# Fitting a helical minibinder to the surface of profilin

How does a small protein hold on to a surface where greasy and charged side chains lie side by side? Covering hydrocarbon is favorable, but covering a polar group strips away its water, a cost that a new partner must repay. That was the problem posed by this site on profilin from Rhabditomorpha, a member of a family of actin-binding proteins.

The target sequence was: MSGWNAYIDNMITAAPSIKRAAIIGSDGSVWARTEADNVFRATDAELKTFVALFDDITNVPSKGADIEGIHYVVPRTEENLIFGKRENTGFFAVKTKSAVLIAVYEGPNEVAATVRNTVESVGGYLLTAGY

The starting minibinder, 74 residues long, was: MEEFFKEITKSGPLNEEEFDEFLRKSIRYFRENGLPVTAELIYDKYVEAQGLKSEYDLSDDDLITLERVLSEEQ

Nothing here was measured in an experiment; all structures and binding effects were computational predictions. A script chose the edits, and each variant was compared with the parent, meaning the best design up to that point. The starting design could not be placed on profilin with confidence, so it offered no reliable contacts for comparison.

## Along helices 3 and 4

As a result of changing Ala39 to Ser, in the binder's third helix, predicted affinity was neither gained nor lost. The serine rested against the target's Pro61 and hydrogen-bonded to the backbone of its Pro75. A hydroxyl gives up water to make such a bond, so the exchange may have been roughly even. Ala39 stayed.

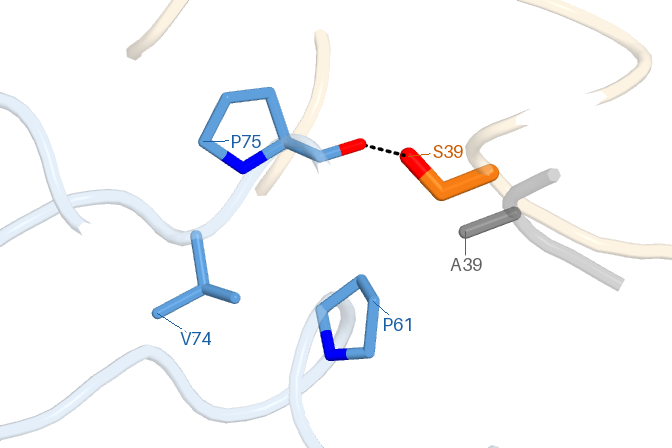
Ala39 to Ser, with the old side chain in gray, the new one in orange, and target residues Pro61, Val74 and Pro75 in blue. The close-ups each come from a single predicted structure, whose polar contacts are dashed; only those that persist from model to model count as bonds in the text.

Glu67 to Ile, applied to the binder's fourth helix, yielded a looser predicted binder. A carboxylate had given way to a branched hydrocarbon, but neither design had a dependable placement, so no contact explained the loss. The edit was dropped.

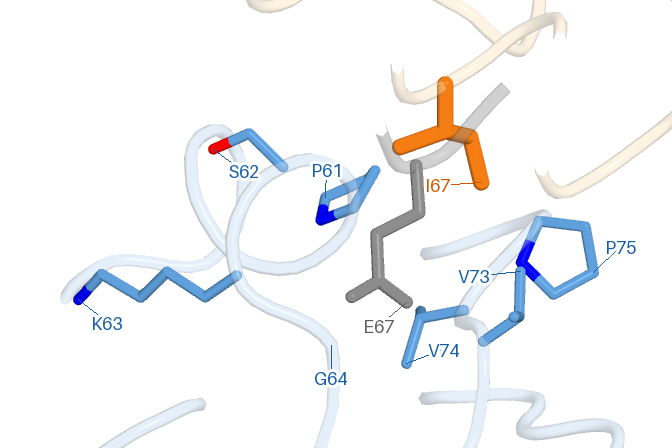
Glu67 to Ile, shown with target residues including Pro61, Gly64, Val73 and Pro75.

Here's what Leu66 to Phe, next door in helix 4, did to the binder: it left computed affinity about unchanged. The new ring lay against the target's Pro75, a reasonable nonpolar pairing that brought no clear advantage in this parent. The leucine remained.

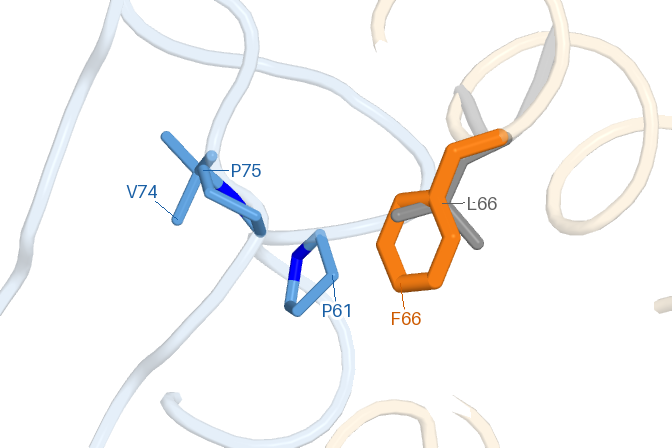
Leu66 to Phe, with the target's Pro61, Val74 and Pro75.

Carrying Tyr43 to Trp in helix 3, the binder was predicted to be no different from the parent. Its position on profilin remained uncertain with the larger ring, and the edit was not kept.

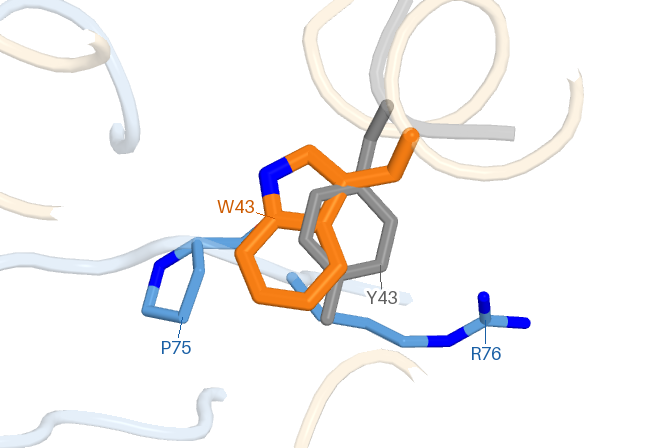
Tyr43 to Trp, with the target's Pro75 and Arg76.

As a result of changing Glu67 to His, modelled affinity was lost. Histidine can form hydrogen bonds, so polarity alone seemed a poor substitute for glutamate, although there was no trustworthy complex to show why. Glu67 stayed.

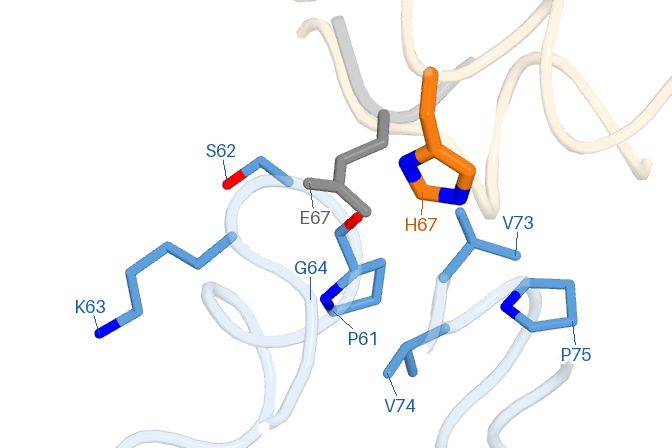
Glu67 to His, shown with the target's Pro61 through Gly64 and Val73 through Pro75.

Leu63 to Ile, applied to helix 4, yielded a binder expected to be looser, and it was set aside. Isoleucine has the same atoms as leucine but branches closer to the backbone, which suits a helix less well. That may have mattered, but neither design had reliable contacts to consult.

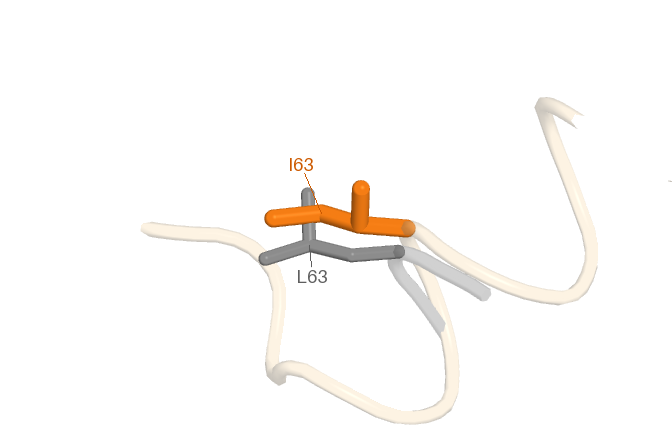
Leu63 to Ile, with the old binder laid onto the new pose and no target residue near enough to draw.

Here's what Tyr43 to Ala did: it kept predicted affinity about where it was. The binding arrangement was still unresolved. Since neither enlarging nor removing the ring made much difference, the tyrosine probably contributed little in this parent, which stayed unchanged.

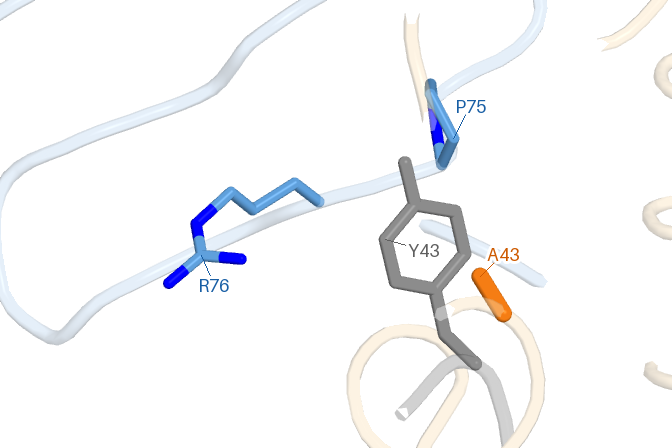
Tyr43 to Ala, with target residues Pro75 and Arg76.

## Around the target's stretch from His71 to Glu78

Carrying Glu40 to Asn in helix 3, the binder was predicted to be stronger than the parent. It now had a credible placement, with Asn40 hydrogen-bonded to the backbone of the target's Thr77. An amide can both donate and accept hydrogen bonds, whereas a carboxylate only accepts, so the shorter, neutral side chain plausibly suited this loop better. This variant became the parent.

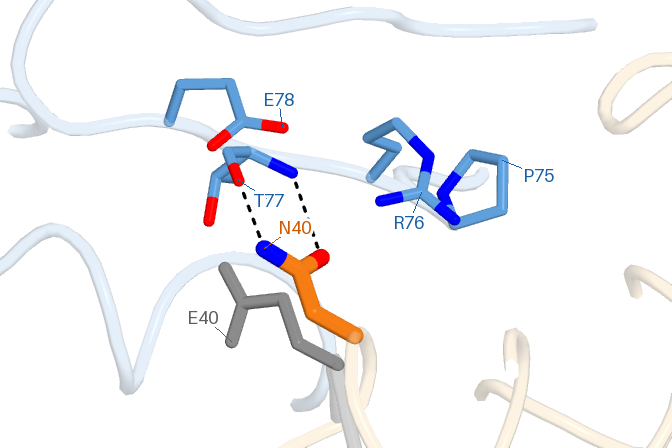
Glu40 to Asn, with the target's Pro75, Arg76, Thr77 and Glu78.

As a result of changing Asn40 to Ile, a great deal of predicted affinity was lost. Isoleucine's side chain could not make the bond to the target's Thr77, and the placement became uncertain again. This suggested that asparagine offered more than the removal of a negative charge, and Asn40 was retained.

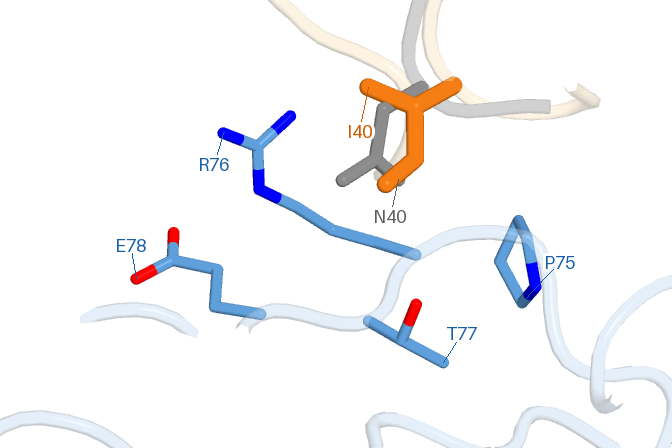
Asn40 to Ile, shown with the target loop from Pro75 to Glu78.

Glu67 to Val, applied to this parent, yielded a far looser binder in the prediction and was discarded. The parent's Glu67 hydrogen-bonded to the target's His71 and lay against both His71 and Val73. With valine, no dependable complex emerged. A short, nonpolar side chain presumably lacked both the reach and the polar tip for that job.

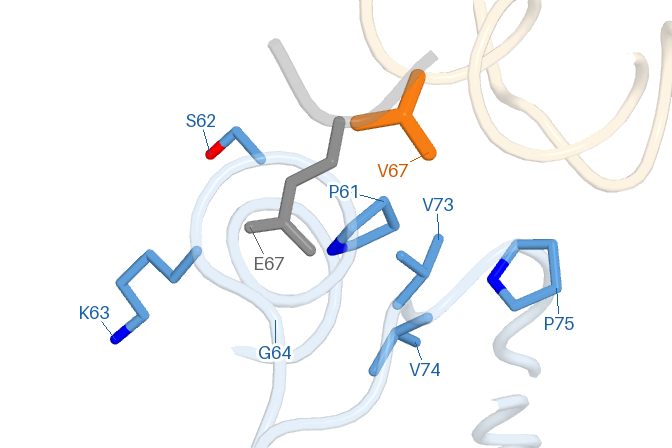
Glu67 to Val, with target residues including Ser62, Lys63, Gly64 and Val73.

Here's what Tyr43 to Leu did: it raised computed affinity. The tyrosine had only grazed the target's Pro75 and Arg76, whereas leucine settled against Pro75. Elsewhere, the binder's Glu55 lost a salt bridge to the target's Arg116, but the closer nonpolar fit apparently outweighed that. Leucine may have offered a shape that tryptophan and alanine did not, though those were tried in a different parent. Leu43 was carried forward with Asn40.

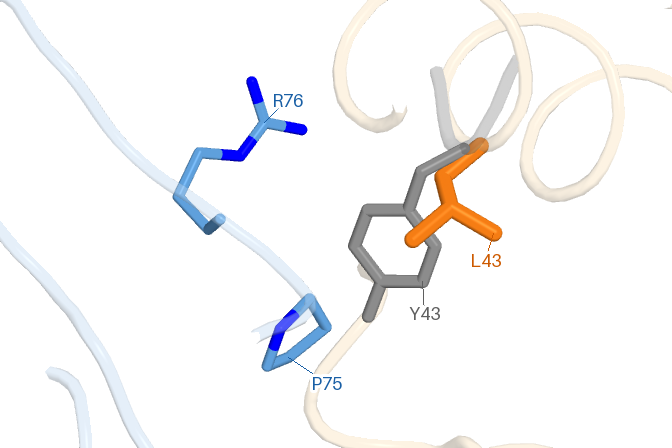
Tyr43 to Leu, shown with the target's Pro75 and Arg76.

Carrying Glu67 to Gln, the binder was predicted to be far weaker than the parent. Glutamine kept the hydrogen bond to the target's His71 and the contact with Val73, lost the packing against His71, and added a bond to the backbone of the target's Lys63. Those modest shifts hardly explained so large a drop. Every replacement at this position had removed the negative charge, which made charge a likely factor, though no salt bridge was seen. Glu67 remained.

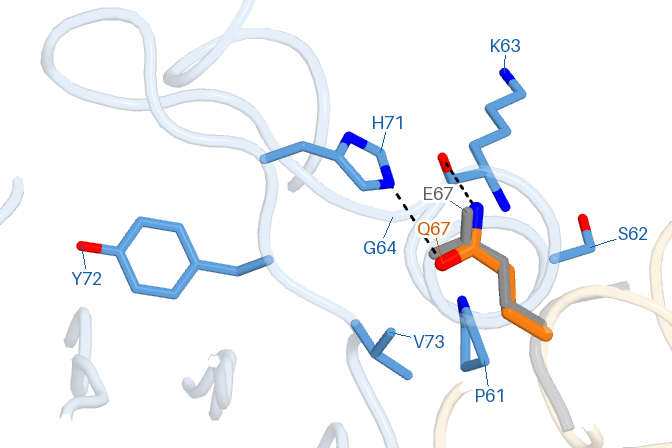
Glu67 to Gln, with target residues including Lys63, Gly64, His71 and Val73.

## Near the target's Pro61, Ser62 and Phe83

As a result of changing Leu66 to Phe, now alongside Asn40 and Leu43, a great deal of predicted affinity was gained. Leucine had touched the target's Pro75, while the broader ring reached both Pro61 and Pro75, and aromatic faces pair well with proline rings. In addition, the binder's Glu55 came against the target's Phe83, and Glu67 gained a hydrogen bond to the backbone of the target's Gly64.

The same edit had been neutral in the starting design. It seemed that the ring paid off only once helix 3 helped to seat the binder, so a neutral result in one parent need not hold in another. Phe66 joined the parent.

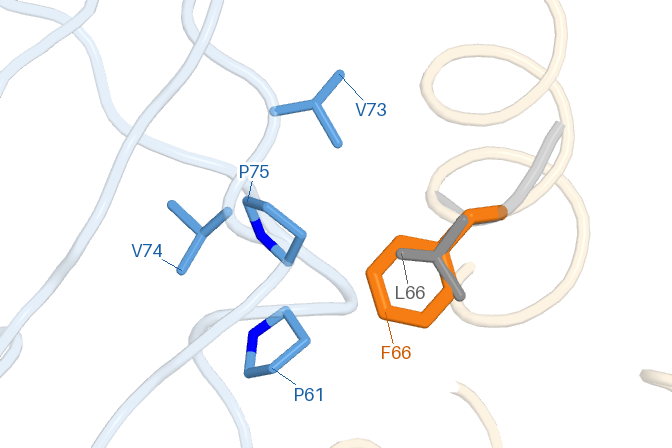
Leu66 to Phe, with the target's Pro61, Val73, Val74 and Pro75.

Ser71 to Tyr, applied near the end of helix 4, yielded a predicted binder equivalent to the parent. Serine had only brushed the target's Ser62, and the much larger tyrosine did no more. The added bulk apparently found nothing useful to cover, and Ser71 stayed.

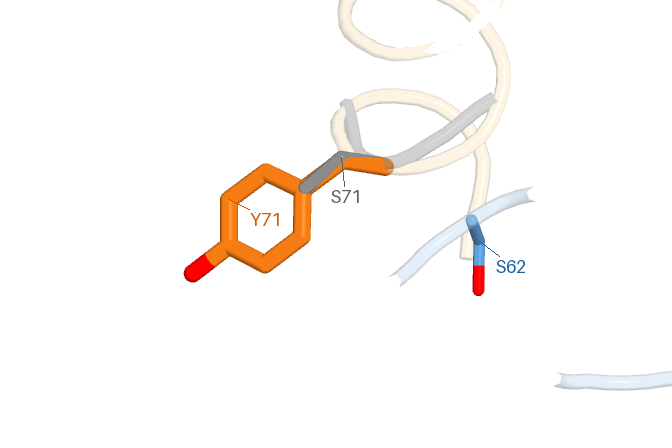
Ser71 to Tyr, with the target's Ser62.

Here's what Glu55 to Ile, in a binder loop, did: it raised modelled affinity. Both side chains lay against the target's Arg76 and Phe83, but a hydrocarbon probably suited the phenyl ring and the arginine's nonpolar stem better than a carboxylate did. Elsewhere, the backbone of the binder's Asn40 gained a hydrogen bond to Arg76, while the binder's Asp60 lost one to the backbone of the target's Glu87. Ile55 was carried forward.

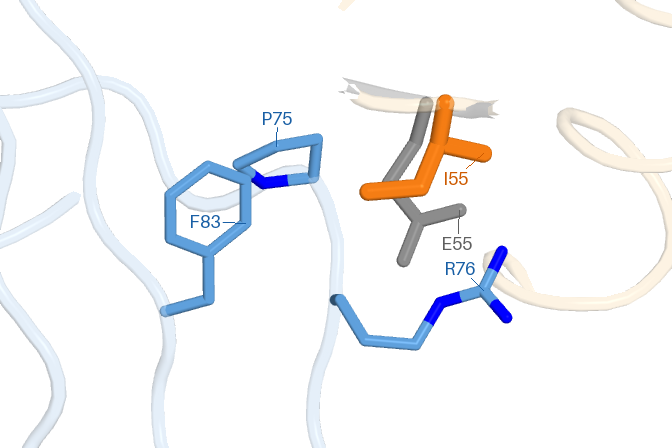
Glu55 to Ile, with the target's Pro75, Arg76 and Phe83.

Carrying Leu70 to Arg in helix 4, the binder was expected to be weaker than the parent. Arginine preserved leucine's contacts with the target's Pro61 and Ser62 and added a hydrogen bond to the backbone of its Thr58. However, the bond from the binder's Asn40 backbone to the target's Arg76 disappeared. That loss, or the cost of confining a flexible, charged side chain, may have outweighed the new bond. Leu70 was kept.

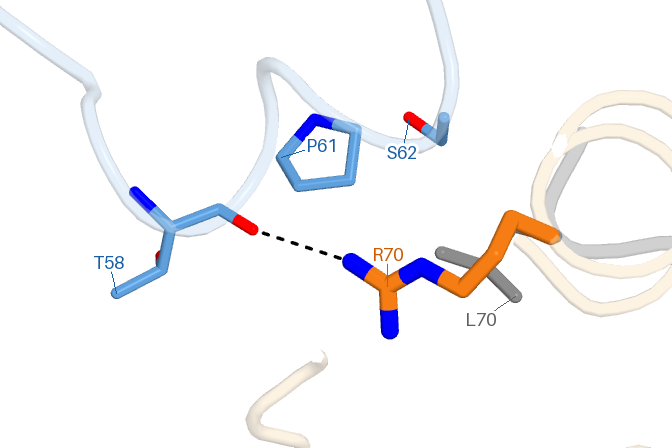
Leu70 to Arg, with the target's Thr58, Pro61 and Ser62.

## The whole interface

The best design combined Glu40 to Asn, Tyr43 to Leu, Leu66 to Phe and Glu55 to Ile. It was predicted to bind far better than the start, and its interface was modelled with confidence.

Its sequence was: MEEFFKEITKSGPLNEEEFDEFLRKSIRYFRENGLPVTANLILDKYVEAQGLKSIYDLSDDDLITFERVLSEEQ

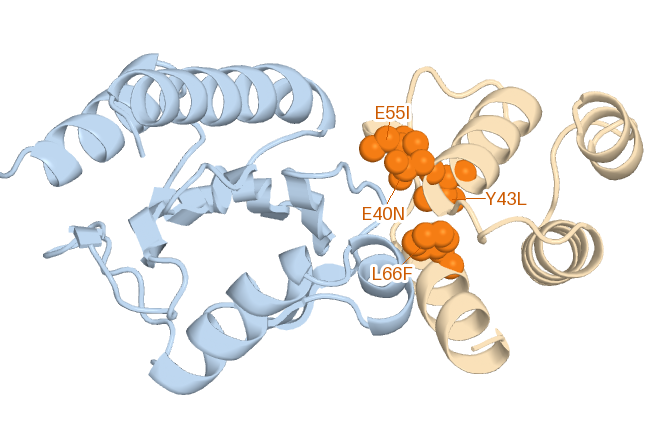
The final complex, with the target in pale blue, the binder in pale orange, and side chains that differ from the start as orange spheres.

So what did this profilin want from a binder? The predictions favored a nonpolar face over the target's Pro61, Val73 and Pro75, built from an aromatic ring at binder position 66 and leucines at 43, 63 and 70, with Ala39 alongside. They also favored a hydrophobic residue at binder position 55, against the target's Arg76 and Phe83.

Among polar groups, they favored a short amide at binder position 40, bonded to the target's Arg76 and the backbone of Thr77, and a glutamate at 67, bonded to the target's His71 and the backbone of Gly64. Other modelled contacts were never tested by an edit. The binder's Tyr56 covered the target's Phe83, Phe92, Ala112 and Ala113, its Asp44 formed a salt bridge with the target's Arg76, and its Gln74 hydrogen-bonded to the target's Ser62.

On the binder, the predictions argued against replacing Glu67, even with glutamine, and against isoleucine at 40 or 63 and arginine at 70. They favored side chains matched in shape and charge to their own patch of the target, since extra bulk or an extra hydrogen bond alone did not reliably help.